A nanobody against an EfeO-type cupredoxin-like domain

How does a binder hold a surface crowded with charge? Charged groups are already comfortable in water, and covering them is costly unless they receive suitable partners. That was the problem posed by this site on an EfeO-type cupredoxin-like domain-containing protein from a Thermoleophilaceae bacterium, where acids and bases lay among nonpolar patches.

The target sequence: MRAASVLLFAGASILSAGCSDAPDDRPARSVTVPPSKAVEIRAEEYRFDPGRVVVKEAGAGARLRIVMRNRGKLAHNLNVRKEDRDLASIRSFPPGQERAVSASLTPGDYELVCTVADHEDLGMVGKLEVR

The starting nanobody: QVQLQESGGGLVQPGGSLRLSCIASGRFVSSYDYGWFRQVPGKERTFVSGISRTGGITYYVNSVKGRFTISRDRAKNTVYLQMNSLKPEDTAVYYCAAWDSFDGEIYWGQGTQVTVSS

Predicted structure:
């Protein structure tokens, strides 16, 4: 049973009156990059693509450049988070635009989180692993 | 990735209450949605209730609405299922589960037995 299917079966019988997109259950894309390469992320409702980024060969840490393109229909932001603390952020911006942020990160597990409205709870969360 | 440990099951009379707990540990524990499934011998596990990563969205199957309440304590990485007005039909092994919205994997606990009998 896929995670997106679990939420669909659990919540799908309560139809909202509005036009809402079905949960996207495609497998999340994963990419691996060196620390010198910009991390390129596309935003849409309600996911980051890639959904998992592995930064390899970071040594004791790396200064990463993260570039986000909003390919959705709604405004989105990006927060680089560890243990519920935001370490770097891209403020929300409209569809069709691009923004960037730099983050100095030590090896570890980080989250990419959109905190616009309820997007986080709708599944707009990604993984960032620094190795 | 994530390990789940349930507790709180037991034997209770009809109309009684139980509170199940699920402690999560491991990687990305704060990122997951959590929930409870239940299984009667010889049948597939079925969804009971779920809660989103922040706790802002909860889900219930119709048969438990109004009787069961799911909640989470993010600081303790613990998920609860308060089960009130229990019926014999609620007798099952209850499993805690964790999943994220972009990954196809569901992580399971070992289960805790709930028995509702006179």
């Amino acid at each position: 049973m896929r995670a997106a299917s679990v939420l669909l079966f659990a919540g799908a019988s309560i139809l909202s009156a509005g036009c809402s997109d079905a949960p996207d259950d495609r497998p999340a894309r994963s990419v691996t990059v060196p620390p010198s390469k910009a991390v390129e992320i596309r935003a849409e409702e309600y996911r980051f693509d890639p959904g998992r980024v592995v930064v390899k060969e970071a040594g004791a840490g790396a200064r990463l450049r993260i570039v986000m393109r909003n390919r959705g229909k709604l405004a989105h932001n990006l927060n680089v988070r560890k243990e519920d603390r935001d370490l770097a952020s891209i403020r929300s911006f409209p569809p069709g635009q691009e923004r960037a942020v730099s983050a100095s990160l030590t090896p570890g597990d980080y989250e990419l989180v959109c905190t616009v409205a309820d997007h986080e709870d709708l599944g707009m969360v990604g993984k960032l692993e620094v190795r | 990735q994530v390990q789940l440990q349930e507790s709180g099951g037991g034997l209770v009379q009809p109309g009684g209450s139980l509170r199940l707990s699920c402690i999560a540990s491991g990687r990305f524990v704060s990122s997951y949605d959590y929930g409870w499934f239940r299984q009667v011998p010889g049948k597939e596990r079925t969804f009971v209730s779920g809660i989103s990563r922040t706790g802002g969205i909860t889900y219930y199957v119709n048969s438990v609405k109004g009787r069961f309440t799911i909640s989470r304590d993010r600081a303790k990485n613990t998920v609860y299922l308060q089960m009130n007005s229990l019926k014999p039909e609620d007798t099952a092994v209850y499993y805690c589960a964790a999943w994220d919205s972009f990954d196809g994997e569901i992580y399971w606990g070992q289960g805790t037995q709930v028995t509702v009998s006179s």

Numbering is sequential along each chain, rather than by an antibody scheme. Every structure was predicted, and every outcome rests on a computed rating of the interface, not a measurement. Each trial mutated the incumbent, the best design up to that point.

Trial 1 combined F28Y in CDR1 with R53I in CDR2. F28 had rested against the target's D109, K127 and E129, while R53 formed salt bridges with E111 and E120. The variant ranked lower than the starting design. No reliable binding pose emerged. Losing a positive charge between two acids was a plausible cause, but the tyrosine could have contributed.

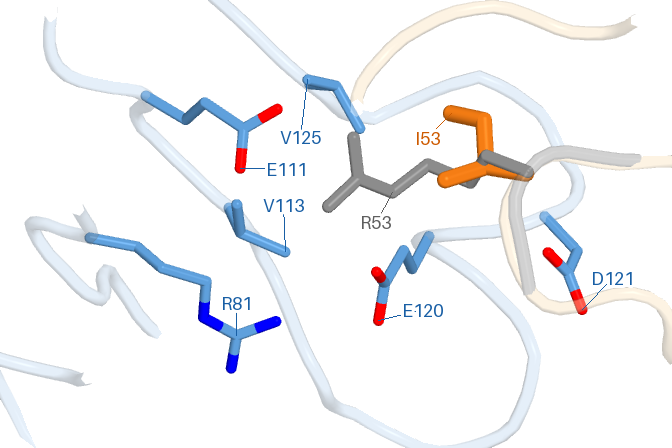
R53I, overlaid on the earlier pose near target E111, E120 and V125, with the old side chain gray, the new one orange and the target's residues blue. Here and below, any dashes link polar atoms that lie close in one sampled model; the text goes by what most predictions agree on, which may be fewer bonds.

Trial 2 made D33F in CDR1, where the aspartate had only grazed the target's L7. This design scored far above the incumbent and replaced it. The ring packed on target G123, and the binder's Y32 gained a hydrogen bond to K127. Glycine leaves backbone exposed for a flat ring to cover, which probably suited the spot better than a largely idle carboxylate.

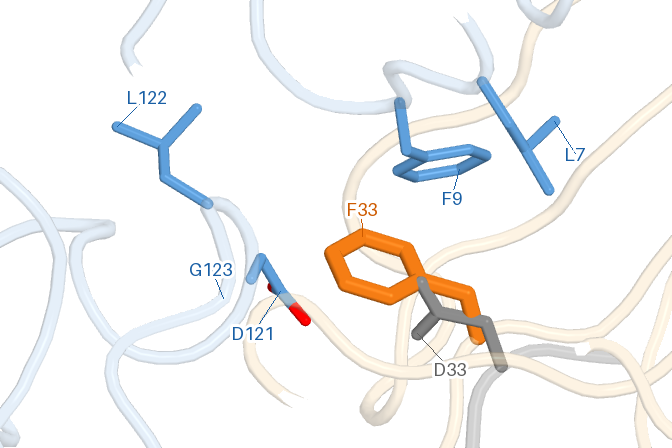
D33F with target L7, F9, D121, L122 and G123.

Trial 3 tested S30R, changing a CDR1 serine that hydrogen-bonded to the target's E111. It ranked far lower. The arginine merely brushed target D84, and the binder's F28 lost contact with E129. Although arginine complements an acid in charge, it was probably too long to replace this close bond.

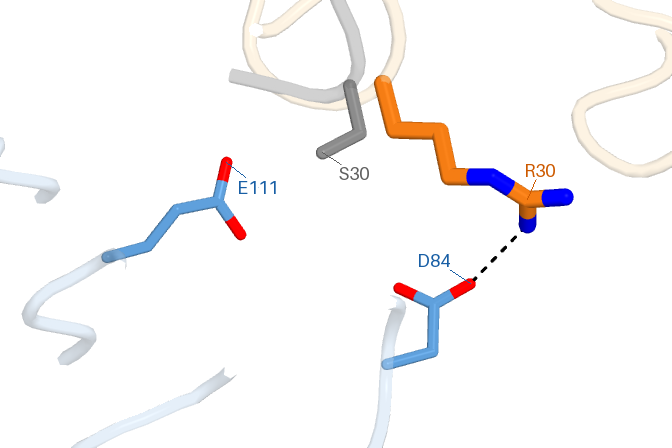
S30R with target D84 and E111.

Trial 4 paired I57K in CDR2 with F102W in CDR3. I57 had packed on the target's D121 and L122; F102 lay against A28, G51 and K127 and shared a backbone hydrogen bond with A28. The pair scored above the incumbent and was carried forward alongside D33F. The lysine preserved the isoleucine's contacts and added a salt bridge to target D118. The tryptophan spread across P27 to R29, R47 and D49 to G51, and hydrogen-bonded to the backbone of F48. Both made chemical sense, one offering a charged tip on a hydrocarbon stem, the other a broader ring with an NH donor, but neither was tested alone.

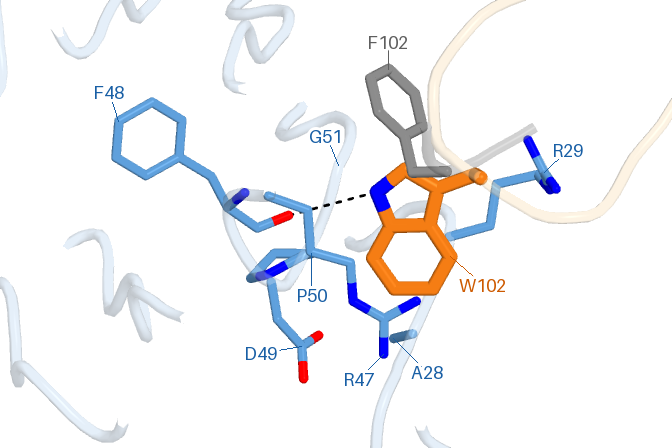
F102W with target A28, R29 and R47 through G51.

Trial 5 made S30R on this new incumbent, whose serine still bonded to the target's E111. The result fell far below the incumbent. This time the arginine formed a salt bridge with target D84, but the pose shifted and the binder's F33 lost L122. The new ion pair apparently could not compensate for the lost bond and altered fit.

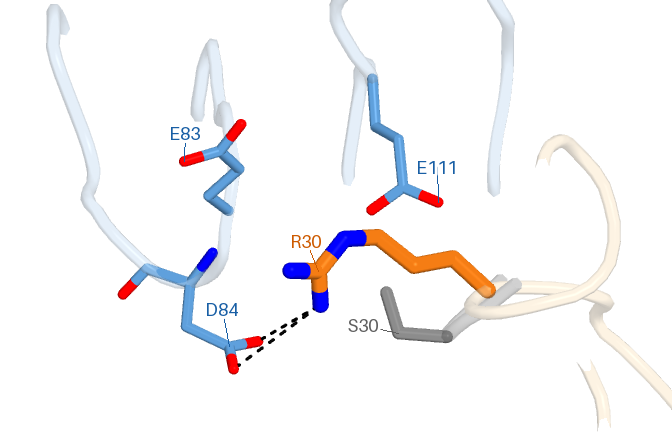
S30R with target E83, D84 and E111, the old binder overlaid on the new pose.

Trial 6, S52A, removed a CDR2 hydroxyl that hydrogen-bonded to the target's D121. The design ranked far lower. Alanine still touched the aspartate but could not bond to it, and the binder's Y32, F33 and W102 lost contact with K127, L122 and P27, respectively. That one hydroxyl may have both satisfied a covered carboxylate and helped position the binder.

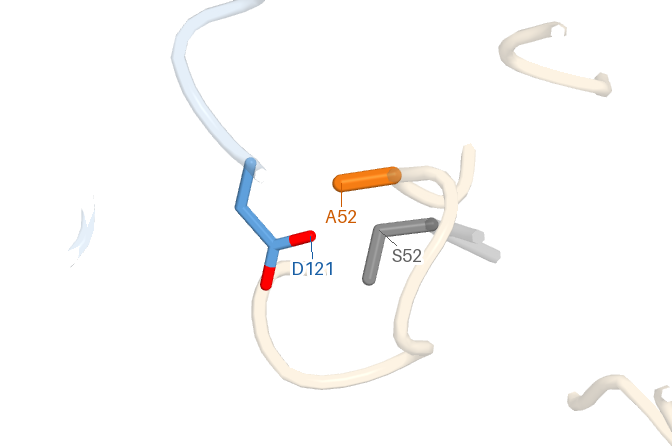
S52A beside target D121.

In trial 7, G56D replaced a CDR2 glycine that scarcely touched the target's D121. It scored far below the incumbent. The new carboxylate sat close to that of D121, so repulsion was the likely explanation, though the loop may also have needed glycine's backbone freedom.

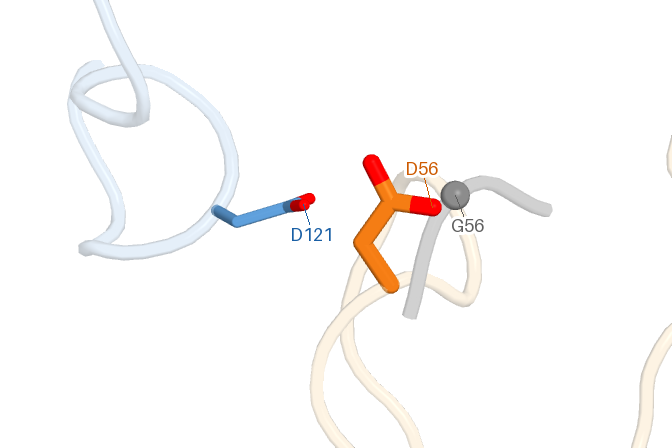
G56D beside target D121.

Trial 8 joined S30R to G55V. The serine had bonded to the target's E111, and the CDR2 glycine had made only glancing contact with D121. Together they ranked far lower, and the model could not place the binder with confidence. S30R had already been costly alone, so little could be concluded about the valine.

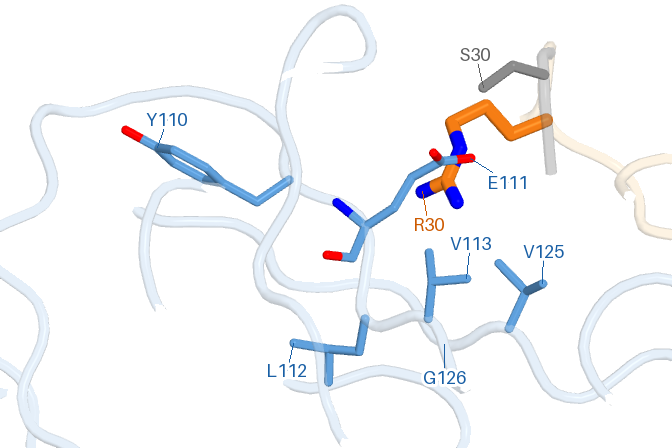
S30R, overlaid on the earlier pose near target E111, V113 and V125.

Trial 9 enlarged two residues through F33W and S52T. F33 had packed on the target's L7, L122 and G123, and S52 bonded to D121. The variant came in far below the incumbent. Both replacements kept those contacts, which left the size of the drop poorly explained. Elsewhere the binder's K57 lost D121 and W102 lost P27, so extra bulk at either position may have nudged the fit.

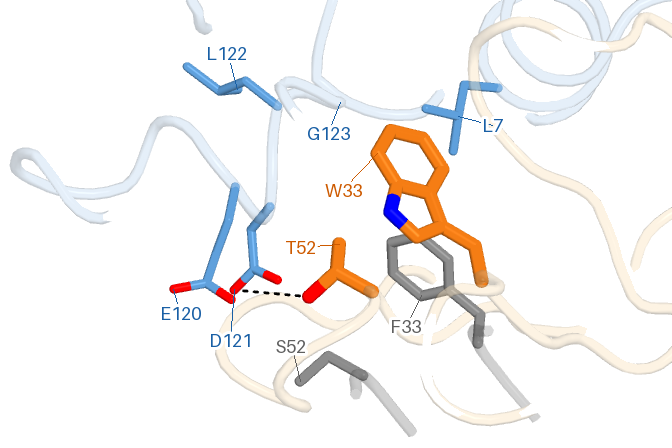
F33W and S52T with target L7 and E120 through G123.

Trial 10 introduced F28D, where the ring had lain against the target's D109, K127 and E129. This ranked far lower and yielded no dependable pose. Aspartate might in principle have paired with the lysine, but it removed a broad packing surface and would have put negative charge near two acids, both probably unfavorable.

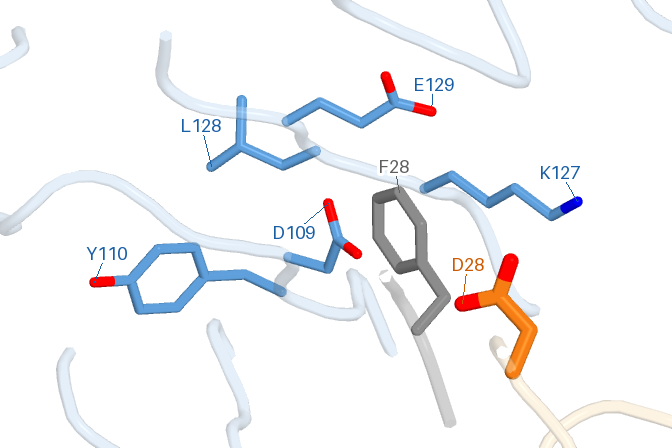
F28D with target D109, K127 and E129.

Trial 11 combined G56S with I106R. G56 had only skimmed the target's D121, whereas I106, in CDR3, packed on M1, R2 and A3. The combination scored far below the incumbent. The serine gained a hydrogen bond to D121, but the pose moved and the arginine was left barely reaching target S16. Lost nonpolar packing could have been responsible, as could the loss of glycine, which this trial shared with G56D.

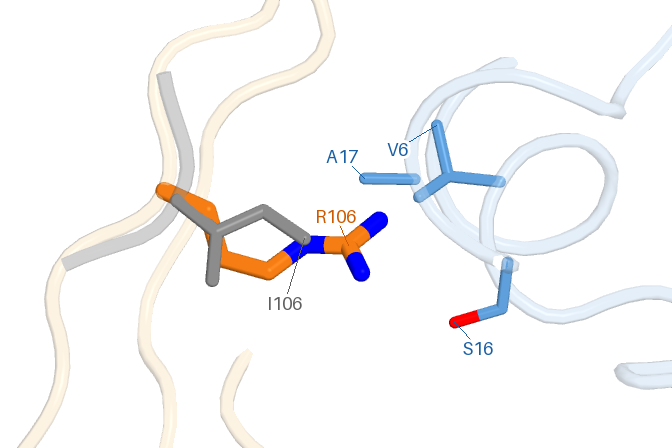
I106R with target V6, S16 and A17, the old binder overlaid on the new pose.

Trial 12 tried S52R at the serine bonded to the target's D121. The mutant ranked far lower, with no trustworthy pose. Despite its complementary charge, arginine probably could not fit where serine had. Taken with the alanine and threonine trials, this suggested a need for both a hydrogen-bond donor and very little bulk.

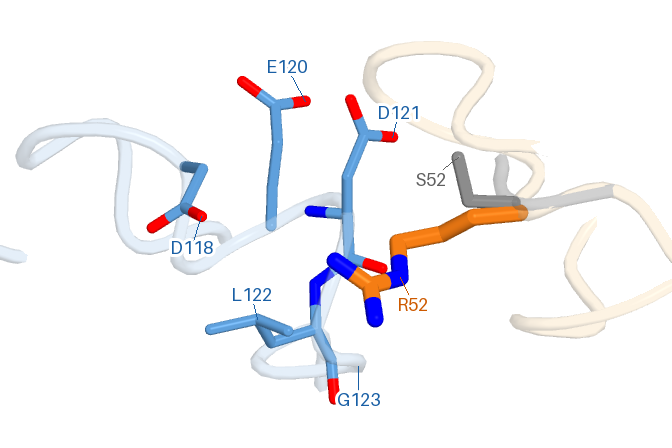
S52R, overlaid on the earlier pose near target D118, E120 and D121.

Trial 13 brought together F28H and R53Y. F28 had covered the target's D109, K127 and E129, while R53 paired with E111 and E120 and packed on V125. Their replacement scored far below the incumbent. Histidine retained the packing and added hydrogen bonds to E111 and E129, but the tyrosine found no stable contact, and the binder's S30 and S31 each lost a bond to E111. This pointed toward the missing arginine, although histidine may also have displaced the serines from their partner.

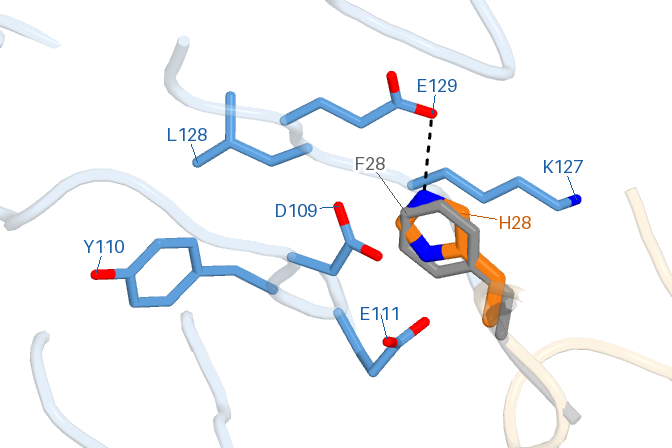
F28H with target D109, E111, K127 and E129.

Trial 14 coupled G55Y with D100Q. The glycine had hardly touched the target's D121, while D100, in CDR3, formed salt bridges with R29 and K127. The design ranked far lower, and its pose was uncertain. Neutral glutamine could not keep those ion pairs, and tyrosine may have crowded the CDR2 loop; either could have accounted for the result.

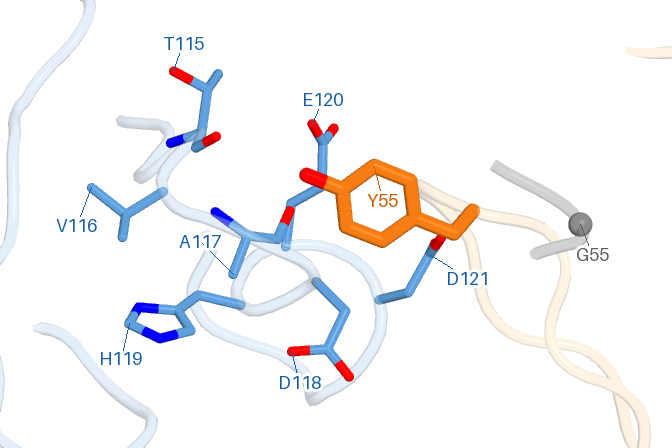
G55Y, overlaid on the earlier pose near target T115 through D121.

Trial 15 made Y59M in CDR2, where the tyrosine had only faint contact with the target's D121. It scored about level with the incumbent, which stayed in place. Methionine packed on target F9, while the binder's W99, D103 and I106 lost contacts with V6, R29 and R2, respectively. The gain and losses may simply have balanced.

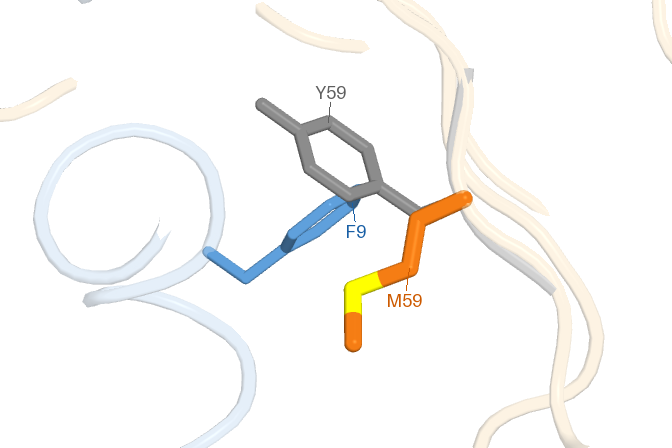
Y59M beside target F9, the old binder overlaid on the new pose.

The best design overall came from trial 4 and carried D33F, I57K and F102W. It ranked far higher than the start, with a confidently predicted interface.

Its sequence: QVQLQESGGGLVQPGGSLRLSCIASGRFVSSYFYGWFRQVPGKERTFVSGISRTGGKTYYVNSVKGRFTISRDRAKNTVYLQMNSLKPEDTAVYYCAAWDSWDGEIYWGQGTQVTVSS

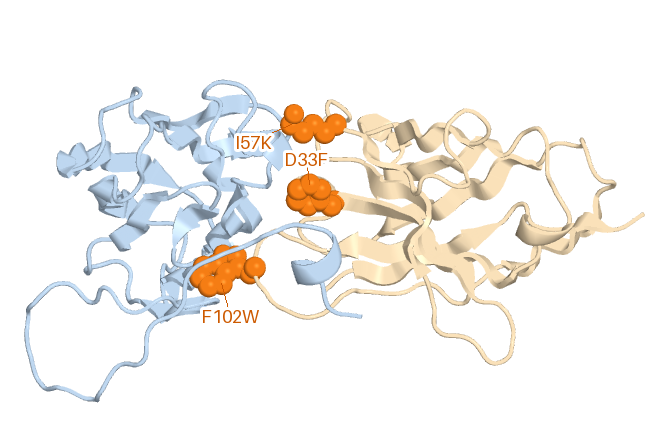
The final complex, with the target pale blue, the binder pale orange and the side chains that differ from the start as orange spheres.

So what did this target want? The predictions favored aromatic packing, most clearly phenylalanine at binder position 33, over the target's L7, L122 and G123. They also favored keeping the ring at 28 and, as a pair, tryptophan at 102 against the target's P27 to R29 and R47 to G51, with lysine at 57 reaching D118. Small hydroxyl side chains suited the close approaches to acids, with the binder's S30 at target E111 and S52 at D121. The binder's R53 and D100 supplied salt bridges and I106 supplied nonpolar packing, though these were only ever changed alongside other residues.

The predictions disfavored arginine at binder positions 30 and 52, loss of the hydroxyl at 52, and acids at 28 or 56, next to the target's own. Every variant that replaced the binder's G55 or G56 also ranked far lower, making glycine the cautious choice. On this charged surface, a complementary charge appeared useful only where the side chain could reach its partner without disturbing the surrounding fit.